Interviewer: The starting design is an antibody Fv against a helix-turn-helix transcriptional regulator from Bacillota.

The target sequence, possibly a single domain, is MENRIKNLRKPFGLSQHRLGKRSGVTRKTINRIETENTVPTLNVTNDIANALGVCICQVFDLDGTGHYKCLNCNCGNN

The starting antibody is VH: EVQLQQSGPELVKPGASVKISCKASGYGEYLSQFNWMKQSPEKSLEWIGEINFRRGTTTDNQKFKAKATLTVDKSSSTAYMQLKSLTSEDSAVYYCARRHAFYWGQGTSVTVSS VL: DIVLTQSPASLAVSLGQRATISCRASESLEFEDHDVLQWYQQKPGQPPKVLIYAASILASGVPARFSGSGSGTDFSLNIHPVEEDDIAMYFCQQFSDDRYTFGGGTKLEIK

The two are predicted to dock like this:
């Protein structure tokens, strides 16, 4: 699953370790998700988005289009 | 958009305690950290600490560890900071902030007068 | 802790001219190909407002007359052209080692 985790954490100085601590997962788990070597659970997906301060549609390419937009709600659009 | 509404001004006596609230409203489910800042009249902003809203865990500035206690109420989307054993050095405006300090509450003035 | 030293402490600039505010860090702010520095504007009685993040990226809704530059330990905020609405305090801020630290601030006034 493609994602923007690297692009959303780096400008704010968030290491994979720090993002993991905020998300309740290990740095290793963050790295596997960021590099597309695992697909996160719904709870982990939500926790990562919350730790980055954005909606999950802005973090993960959920519909496969690469647009990172919420098609079914207004979160992140306004 | 996330809005942060802080509790009103406090005028208190030395030795007392005060509890400041910071309520998140709007689309706030994706924001998991509350940060607290102190701004005194002649000092720059100082970071007090961060609380993870979902887990209740904290990362504290050691300078404030004995002064400030951070808590959350998940059901109301509210973070709290309790300041104890107040002295005149604690008179300041206190801010909560979220999303990499992009969203700030309006501030809570605390005045400790003898 | 990383110390941020701002200069000047106070600056008076004519309308339409350029204001330049400096922030120097005691250690490099580079993190994974980014310089992690934010600039804030604070008007009297208001909370700080983010202008710039990652040293040079303009925050949403901030006028293009604000710009940030620099890398490593030396950073600048530029305001050109200066407008009357720009009368405020300006702060730099960094995040590293799980800590936020702030510069001492620069007061901008109009001549």

How does it sit on the target?

Designer: All structures here are predicted, and each effect comes from comparing modelled interfaces, with nothing measured. Numbering is sequential along each chain. The light-chain loops cover target R9 through S15 and reach R18. The heavy-chain CDR-H1 lies by target N50 to V54, CDR-H2 meets target R22 to G24 and D47, and CDR-H3 rests against target F12.

Interviewer: What does light-chain F31D do?

Designer: It is predicted to be strongly deleterious. The CDR-L1 phenylalanine lies against target K10, G13, L14 and S15, whereas the mutant cannot be placed reliably. Putting a charge on this partly nonpolar patch is probably costly.

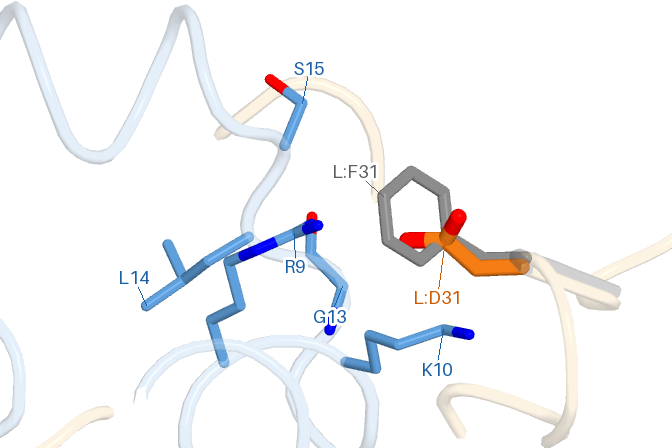
Light-chain F31D is overlaid on the earlier pose near target R9, K10 and G13 to S15, with the old side chain gray, the new orange and target residues blue. Throughout, dashed lines are the polar contacts of just the one model drawn; the description keeps to bonds found in a majority of the models.

Interviewer: And light-chain H34N, in the same loop?

Designer: The change is predicted to be neutral, so the starting design remains the current lead. Asparagine meets target K10 and P11 as histidine does, suggesting that this contact needs no ring.

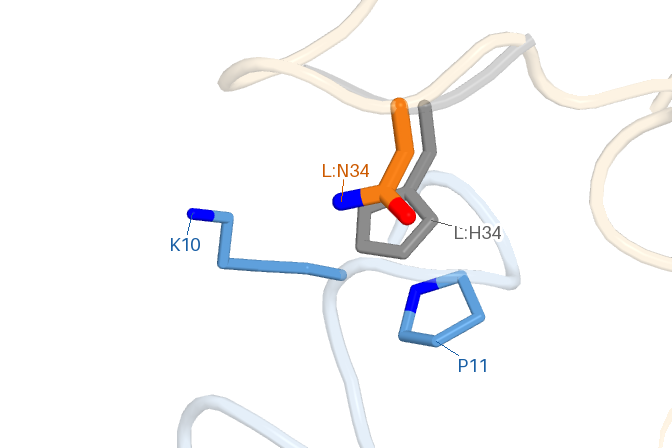
Light-chain H34N is shown with target K10 and P11.

Interviewer: What about heavy-chain R99S in CDR-H3?

Designer: It is predicted to be harmless, but is not kept. Arginine only grazes target G53 and V54, and serine makes no lasting contact, so there seems little to lose.

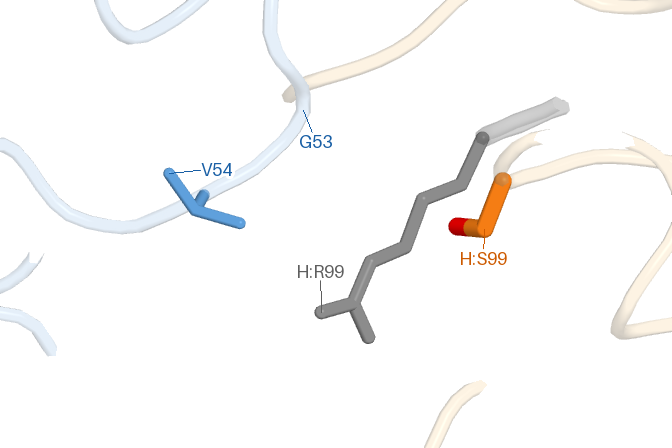
Heavy-chain R99S appears beside target G53 and V54.

Interviewer: How does light-chain D98P in CDR-L3 fare?

Designer: The prediction is neutral, and the current lead stands. Aspartate forms a salt bridge with target R18, which proline merely brushes. Light-chain Y100 gains a hydrogen bond to that arginine, which may compensate.

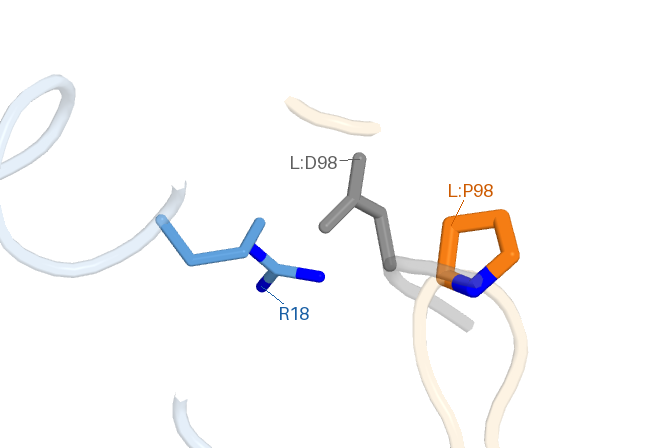
Light-chain D98P is drawn with target R18.

Interviewer: What happens with heavy-chain R55F in CDR-H2?

Designer: It is predicted to improve binding and becomes the current lead. Arginine hydrogen-bonds to the backbone of target S23, touches G24 and forms a salt bridge with D47. Phenylalanine gives up the polar bonds and lies against S23 and G24. These small residues plausibly offer a flat surface for a ring, while heavy-chain R54 still pairs with target D47.

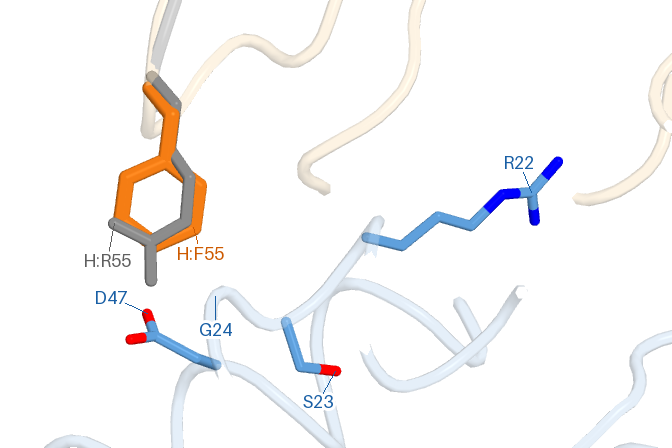
Heavy-chain R55F is shown near target R22, S23, G24 and D47.

Interviewer: What about heavy-chain E29Y/L31S with light-chain H34Y?

Designer: Together they are predicted to be beneficial, and all are carried forward. Heavy-chain Y29 lightly touches target G53, V54, Q58 and N78, where glutamate has no stable contact. Heavy-chain S31 only skims target N50 and G53, replacing leucine's firmer contact with G53, and heavy-chain Y30 loses a backbone hydrogen bond to target N50. Light-chain Y34 stays against target K10 and P11. The contacts do not clearly explain the gain, and no single change can take credit.

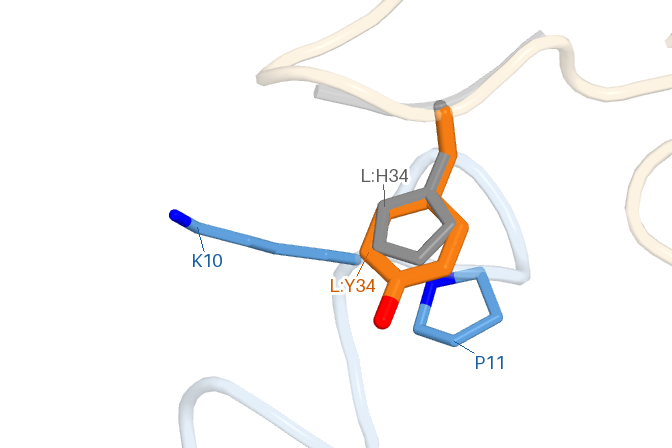
Light-chain H34Y appears with target K10 and P11.

Interviewer: And heavy-chain Y30V in CDR-H1?

Designer: This mutant is predicted to be neutral and is set aside. In the current lead, the tyrosine only grazes target N50, G53 and V54, and valine still brushes N50 and G53. Heavy-chain Y29 also settles against target C55. The replaced ring appears dispensable here.

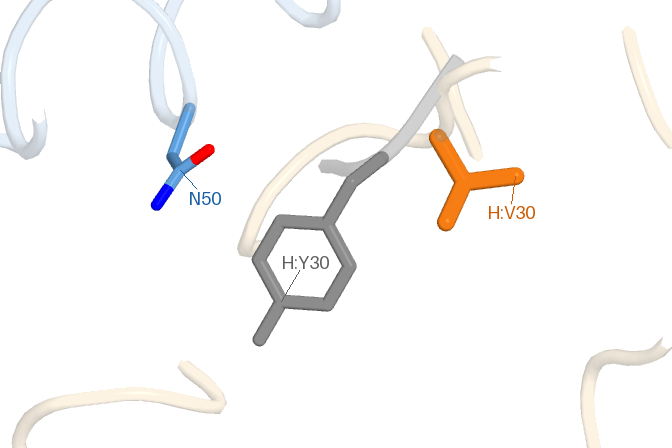
Heavy-chain Y30V is drawn beside target N50.

Interviewer: How about heavy-chain R54G/F102Y with light-chain Y34W?

Designer: That combination is predicted to impair binding severely. Heavy-chain G54 loses arginine's salt bridge to target D47, and heavy-chain Y102 loses phenylalanine's contact with target F12. Light-chain W34 still meets target K10 and P11, and light-chain V36 gains contact with P11. Losing a charge pair and an aromatic contact could explain the drop, but the changes cannot be separated here.

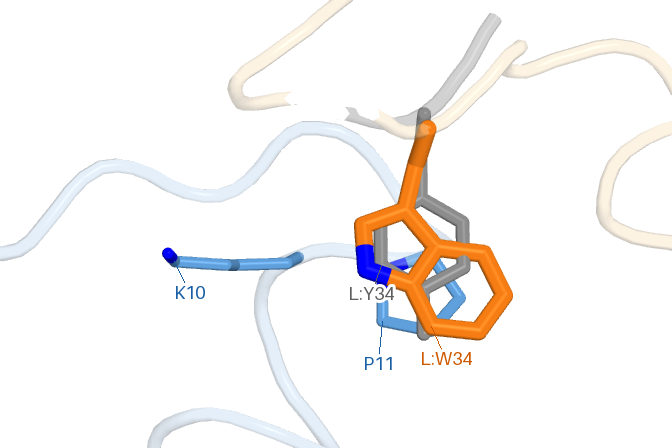
Light-chain Y34W is shown beside target K10 and P11.

Interviewer: What does heavy-chain S32R do in CDR-H1?

Designer: It is predicted to be harmful. Serine sits against target N50, their backbones joined by a hydrogen bond. Arginine keeps touching N50 and adds a salt bridge to target D47, but the backbone bond disappears. That bond may be worth more than the new charge pair.

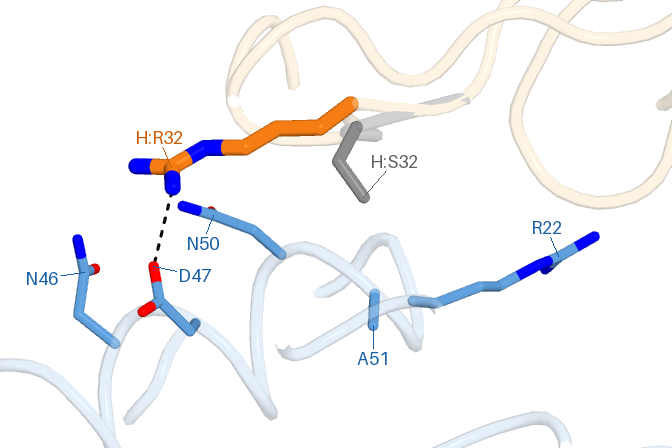
Heavy-chain S32R appears among target R22, N46, D47, N50 and A51.

Interviewer: And heavy-chain Y30F/S32N/F55T?

Designer: This set is predicted to be deleterious. Heavy-chain F30 and N32 only skim target N50, and the backbone bond from position 32 is gone. Heavy-chain T55 lacks the ring's contact with target S23 and G24, while heavy-chain R54 fits less closely against target D47. Any of these losses could contribute.

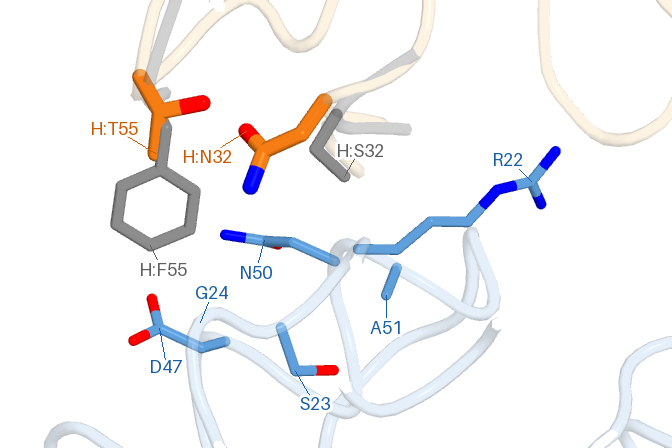
Heavy-chain S32N/F55T is shown with target R22 to G24, D47, N50 and A51.

Interviewer: What is the prediction for light-chain F31L?

Designer: It is predicted to be helpful, and this mutant becomes the current lead. Phenylalanine spans target K10 and G13 to S15, while leucine touches only G13. Nearby, light-chain E32 trades its salt bridge with target K10 for a backbone hydrogen bond, and light-chain D33 takes over the bridge. Light-chain S96 gains a backbone hydrogen bond to target R18. A smaller side chain that stays nonpolar, unlike aspartate, may let these loops settle better.

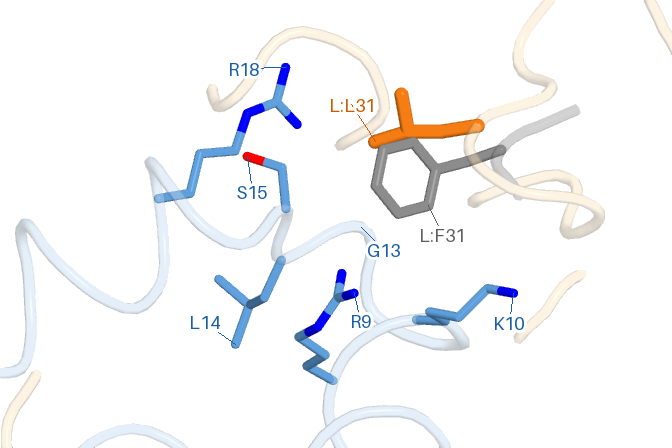
Light-chain F31L is drawn with target R9, K10, G13 to S15 and R18.

Interviewer: What about heavy-chain S32G with light-chain D97N/D98S?

Designer: They are predicted to be very harmful together. Glycine loses the backbone bond to target N50. In the current lead, light-chain D98 rests against target R18 and forms salt bridges with K21 and R22, whereas serine only brushes R18. Light-chain N97 loses a faint contact with the same arginine. Hydrogen bonds from heavy-chain T59 to target K21 and light-chain S96 to target R18 also go, although heavy-chain E50 gains a bridge to R18. Removing acids beside this basic helix is probably part of the cost.

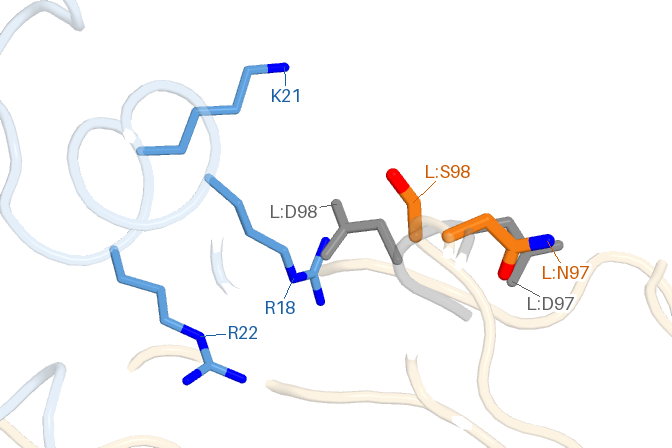
Light-chain D97N/D98S appears with target R18, K21 and R22.

Interviewer: And heavy-chain S32Y/T59R with light-chain Y34F?

Designer: The net effect is predicted to be neutral, leaving the current lead in place. Heavy-chain Y32 retains the backbone bond to target N50 and adds hydrogen bonds to D47 and N50. Heavy-chain R59 gives up threonine's hydrogen bond to target K21 and puts positive charge near R22, and light-chain D98 loses its bridge to target K21. Light-chain F34 still meets target K10 and P11. Gains and losses may cancel.

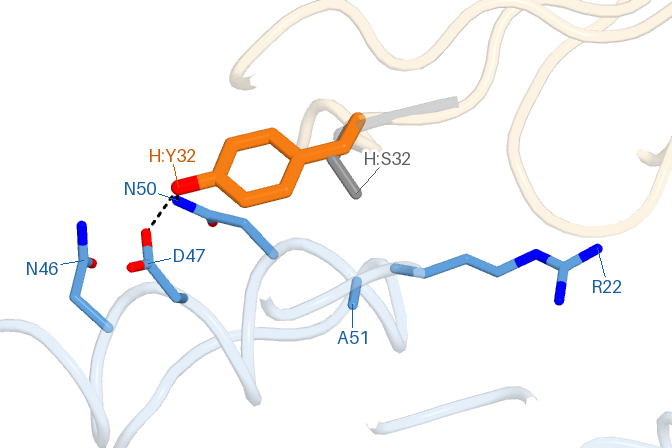
Heavy-chain S32Y is shown among target R22, N46, D47, N50 and A51.

Interviewer: How does heavy-chain Y29R/R99H with light-chain L31Q fare?

Designer: Binding is predicted to be greatly impaired. Heavy-chain R29 loses tyrosine's glancing contact with target N78. Heavy-chain H99 touches target G53 but lacks the hydrogen bond that arginine now makes to its backbone. Light-chain Q31 keeps contact with target G13 and bonds to its backbone, yet the bonds to target K10 and R18 that accompany leucine vanish. That fits a nonpolar preference at light-chain 31 without proving it.

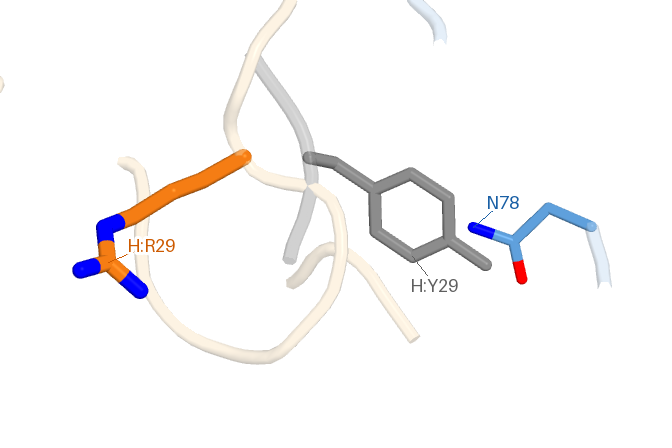
Heavy-chain Y29R is drawn with target N78.

Interviewer: What about light-chain V36L/Y53L/F95W?

Designer: This mutant is predicted to be strongly deleterious. Light-chain L36 keeps target G13 but loses F12, and light-chain L53, in the framework, keeps target F12 but loses P11. Light-chain W95 presses more firmly than phenylalanine on target F12 to L14 and adds a backbone hydrogen bond to R18. Despite further new contacts, heavy-chain T59 and H100 lose their hydrogen bonds to target K21 and L52, and light-chain L31 leaves target G13. Reshaping this central patch may disturb the fit around it.

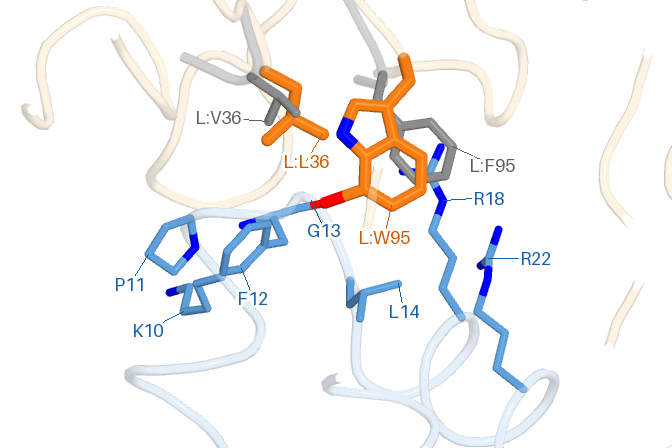
Light-chain V36L/F95W appears with target K10 to L14, R18 and R22.

Interviewer: What does light-chain Y34W do alone?

Designer: It is predicted to impair binding. Both rings lie against target K10 and P11, while the salt bridge to K10 shifts from light-chain D33 back to E32. Tryptophan's bulk may nudge the loop, though its own contacts do not explain the loss.

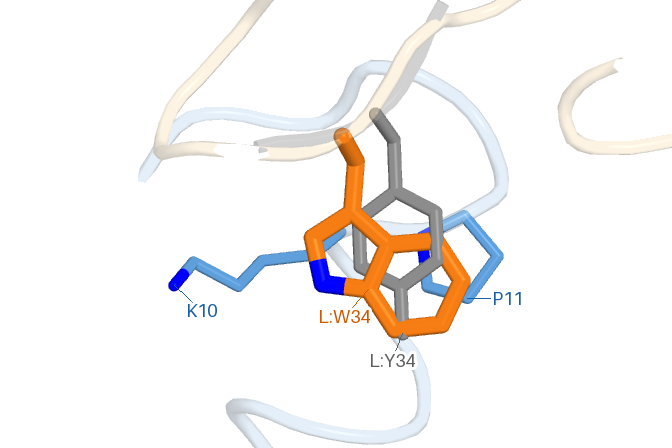
Light-chain Y34W is drawn against target K10 and P11.

Interviewer: And heavy-chain E50D/F55W/F102Y?

Designer: The combination is predicted to be very harmful. The shorter heavy-chain D50 loses the salt bridge to target R22, heavy-chain W55 keeps target G24 but loses S23, and heavy-chain Y102 still meets target F12. Heavy-chain N52 loses its bond to the backbone of target R22, and target K21 loses its links to heavy-chain T59 and light-chain D98. New contacts with target L14 and R18 apparently cannot offset the loosening around K21 and R22.

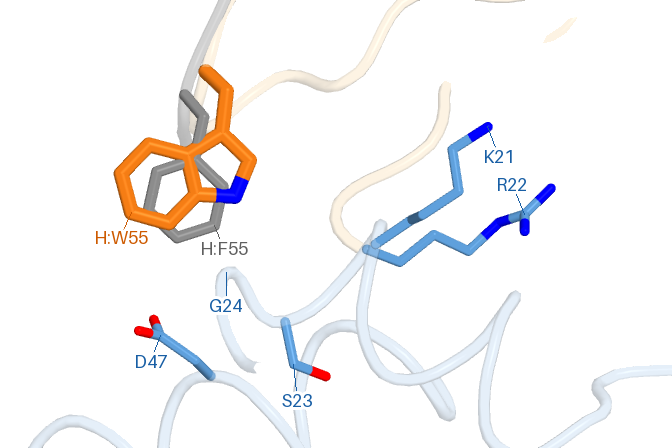
Heavy-chain F55W is shown with target K21 to G24 and D47.

Interviewer: Which design comes out best overall?

Designer: The one carrying heavy-chain E29Y/L31S/R55F and light-chain F31L/H34Y. It is predicted to bind far better than the start, with a confidently modelled interface.

Its sequence is VH: EVQLQQSGPELVKPGASVKISCKASGYGYYSSQFNWMKQSPEKSLEWIGEINFRFGTTTDNQKFKAKATLTVDKSSSTAYMQLKSLTSEDSAVYYCARRHAFYWGQGTSVTVSS VL: DIVLTQSPASLAVSLGQRATISCRASESLELEDYDVLQWYQQKPGQPPKVLIYAASILASGVPARFSGSGSGTDFSLNIHPVEEDDIAMYFCQQFSDDRYTFGGGTKLEIK

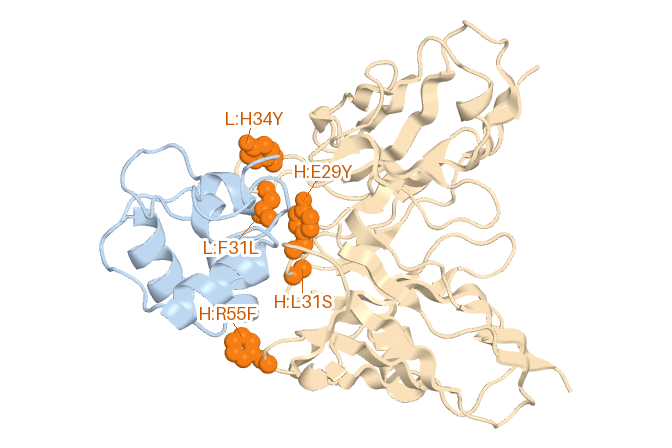
The final complex shows the target in pale blue and the antibody in pale orange, with side chains that differ from the start as orange spheres.

Interviewer: So what does this target want from a binder?

Designer: The predictions favor a fitted, largely nonpolar cover over target P11 to G13, supplied by light-chain L31, Y34, V36, Y53 and A54 and heavy-chain H100 and F102. Around it, they favor acids facing basic residues: light-chain E32 and D33 for target R9 and K10, light-chain D98 for target K21 and R22, and heavy-chain E50 for target R22. Target D47 pairs with heavy-chain R54, and target S23 and G24 suit phenylalanine at heavy-chain 55. At heavy-chain 32, preserving the backbone bond to target N50 seems to matter more than size, since serine and tyrosine both keep it.

They disfavor aspartate at light-chain 31, tryptophan at light-chain 34 and arginine at heavy-chain 32. With less certainty about the individual changes, they also argue against removing or shortening the acids facing target K21 and R22, or rebuilding several contacts around target F12 at once.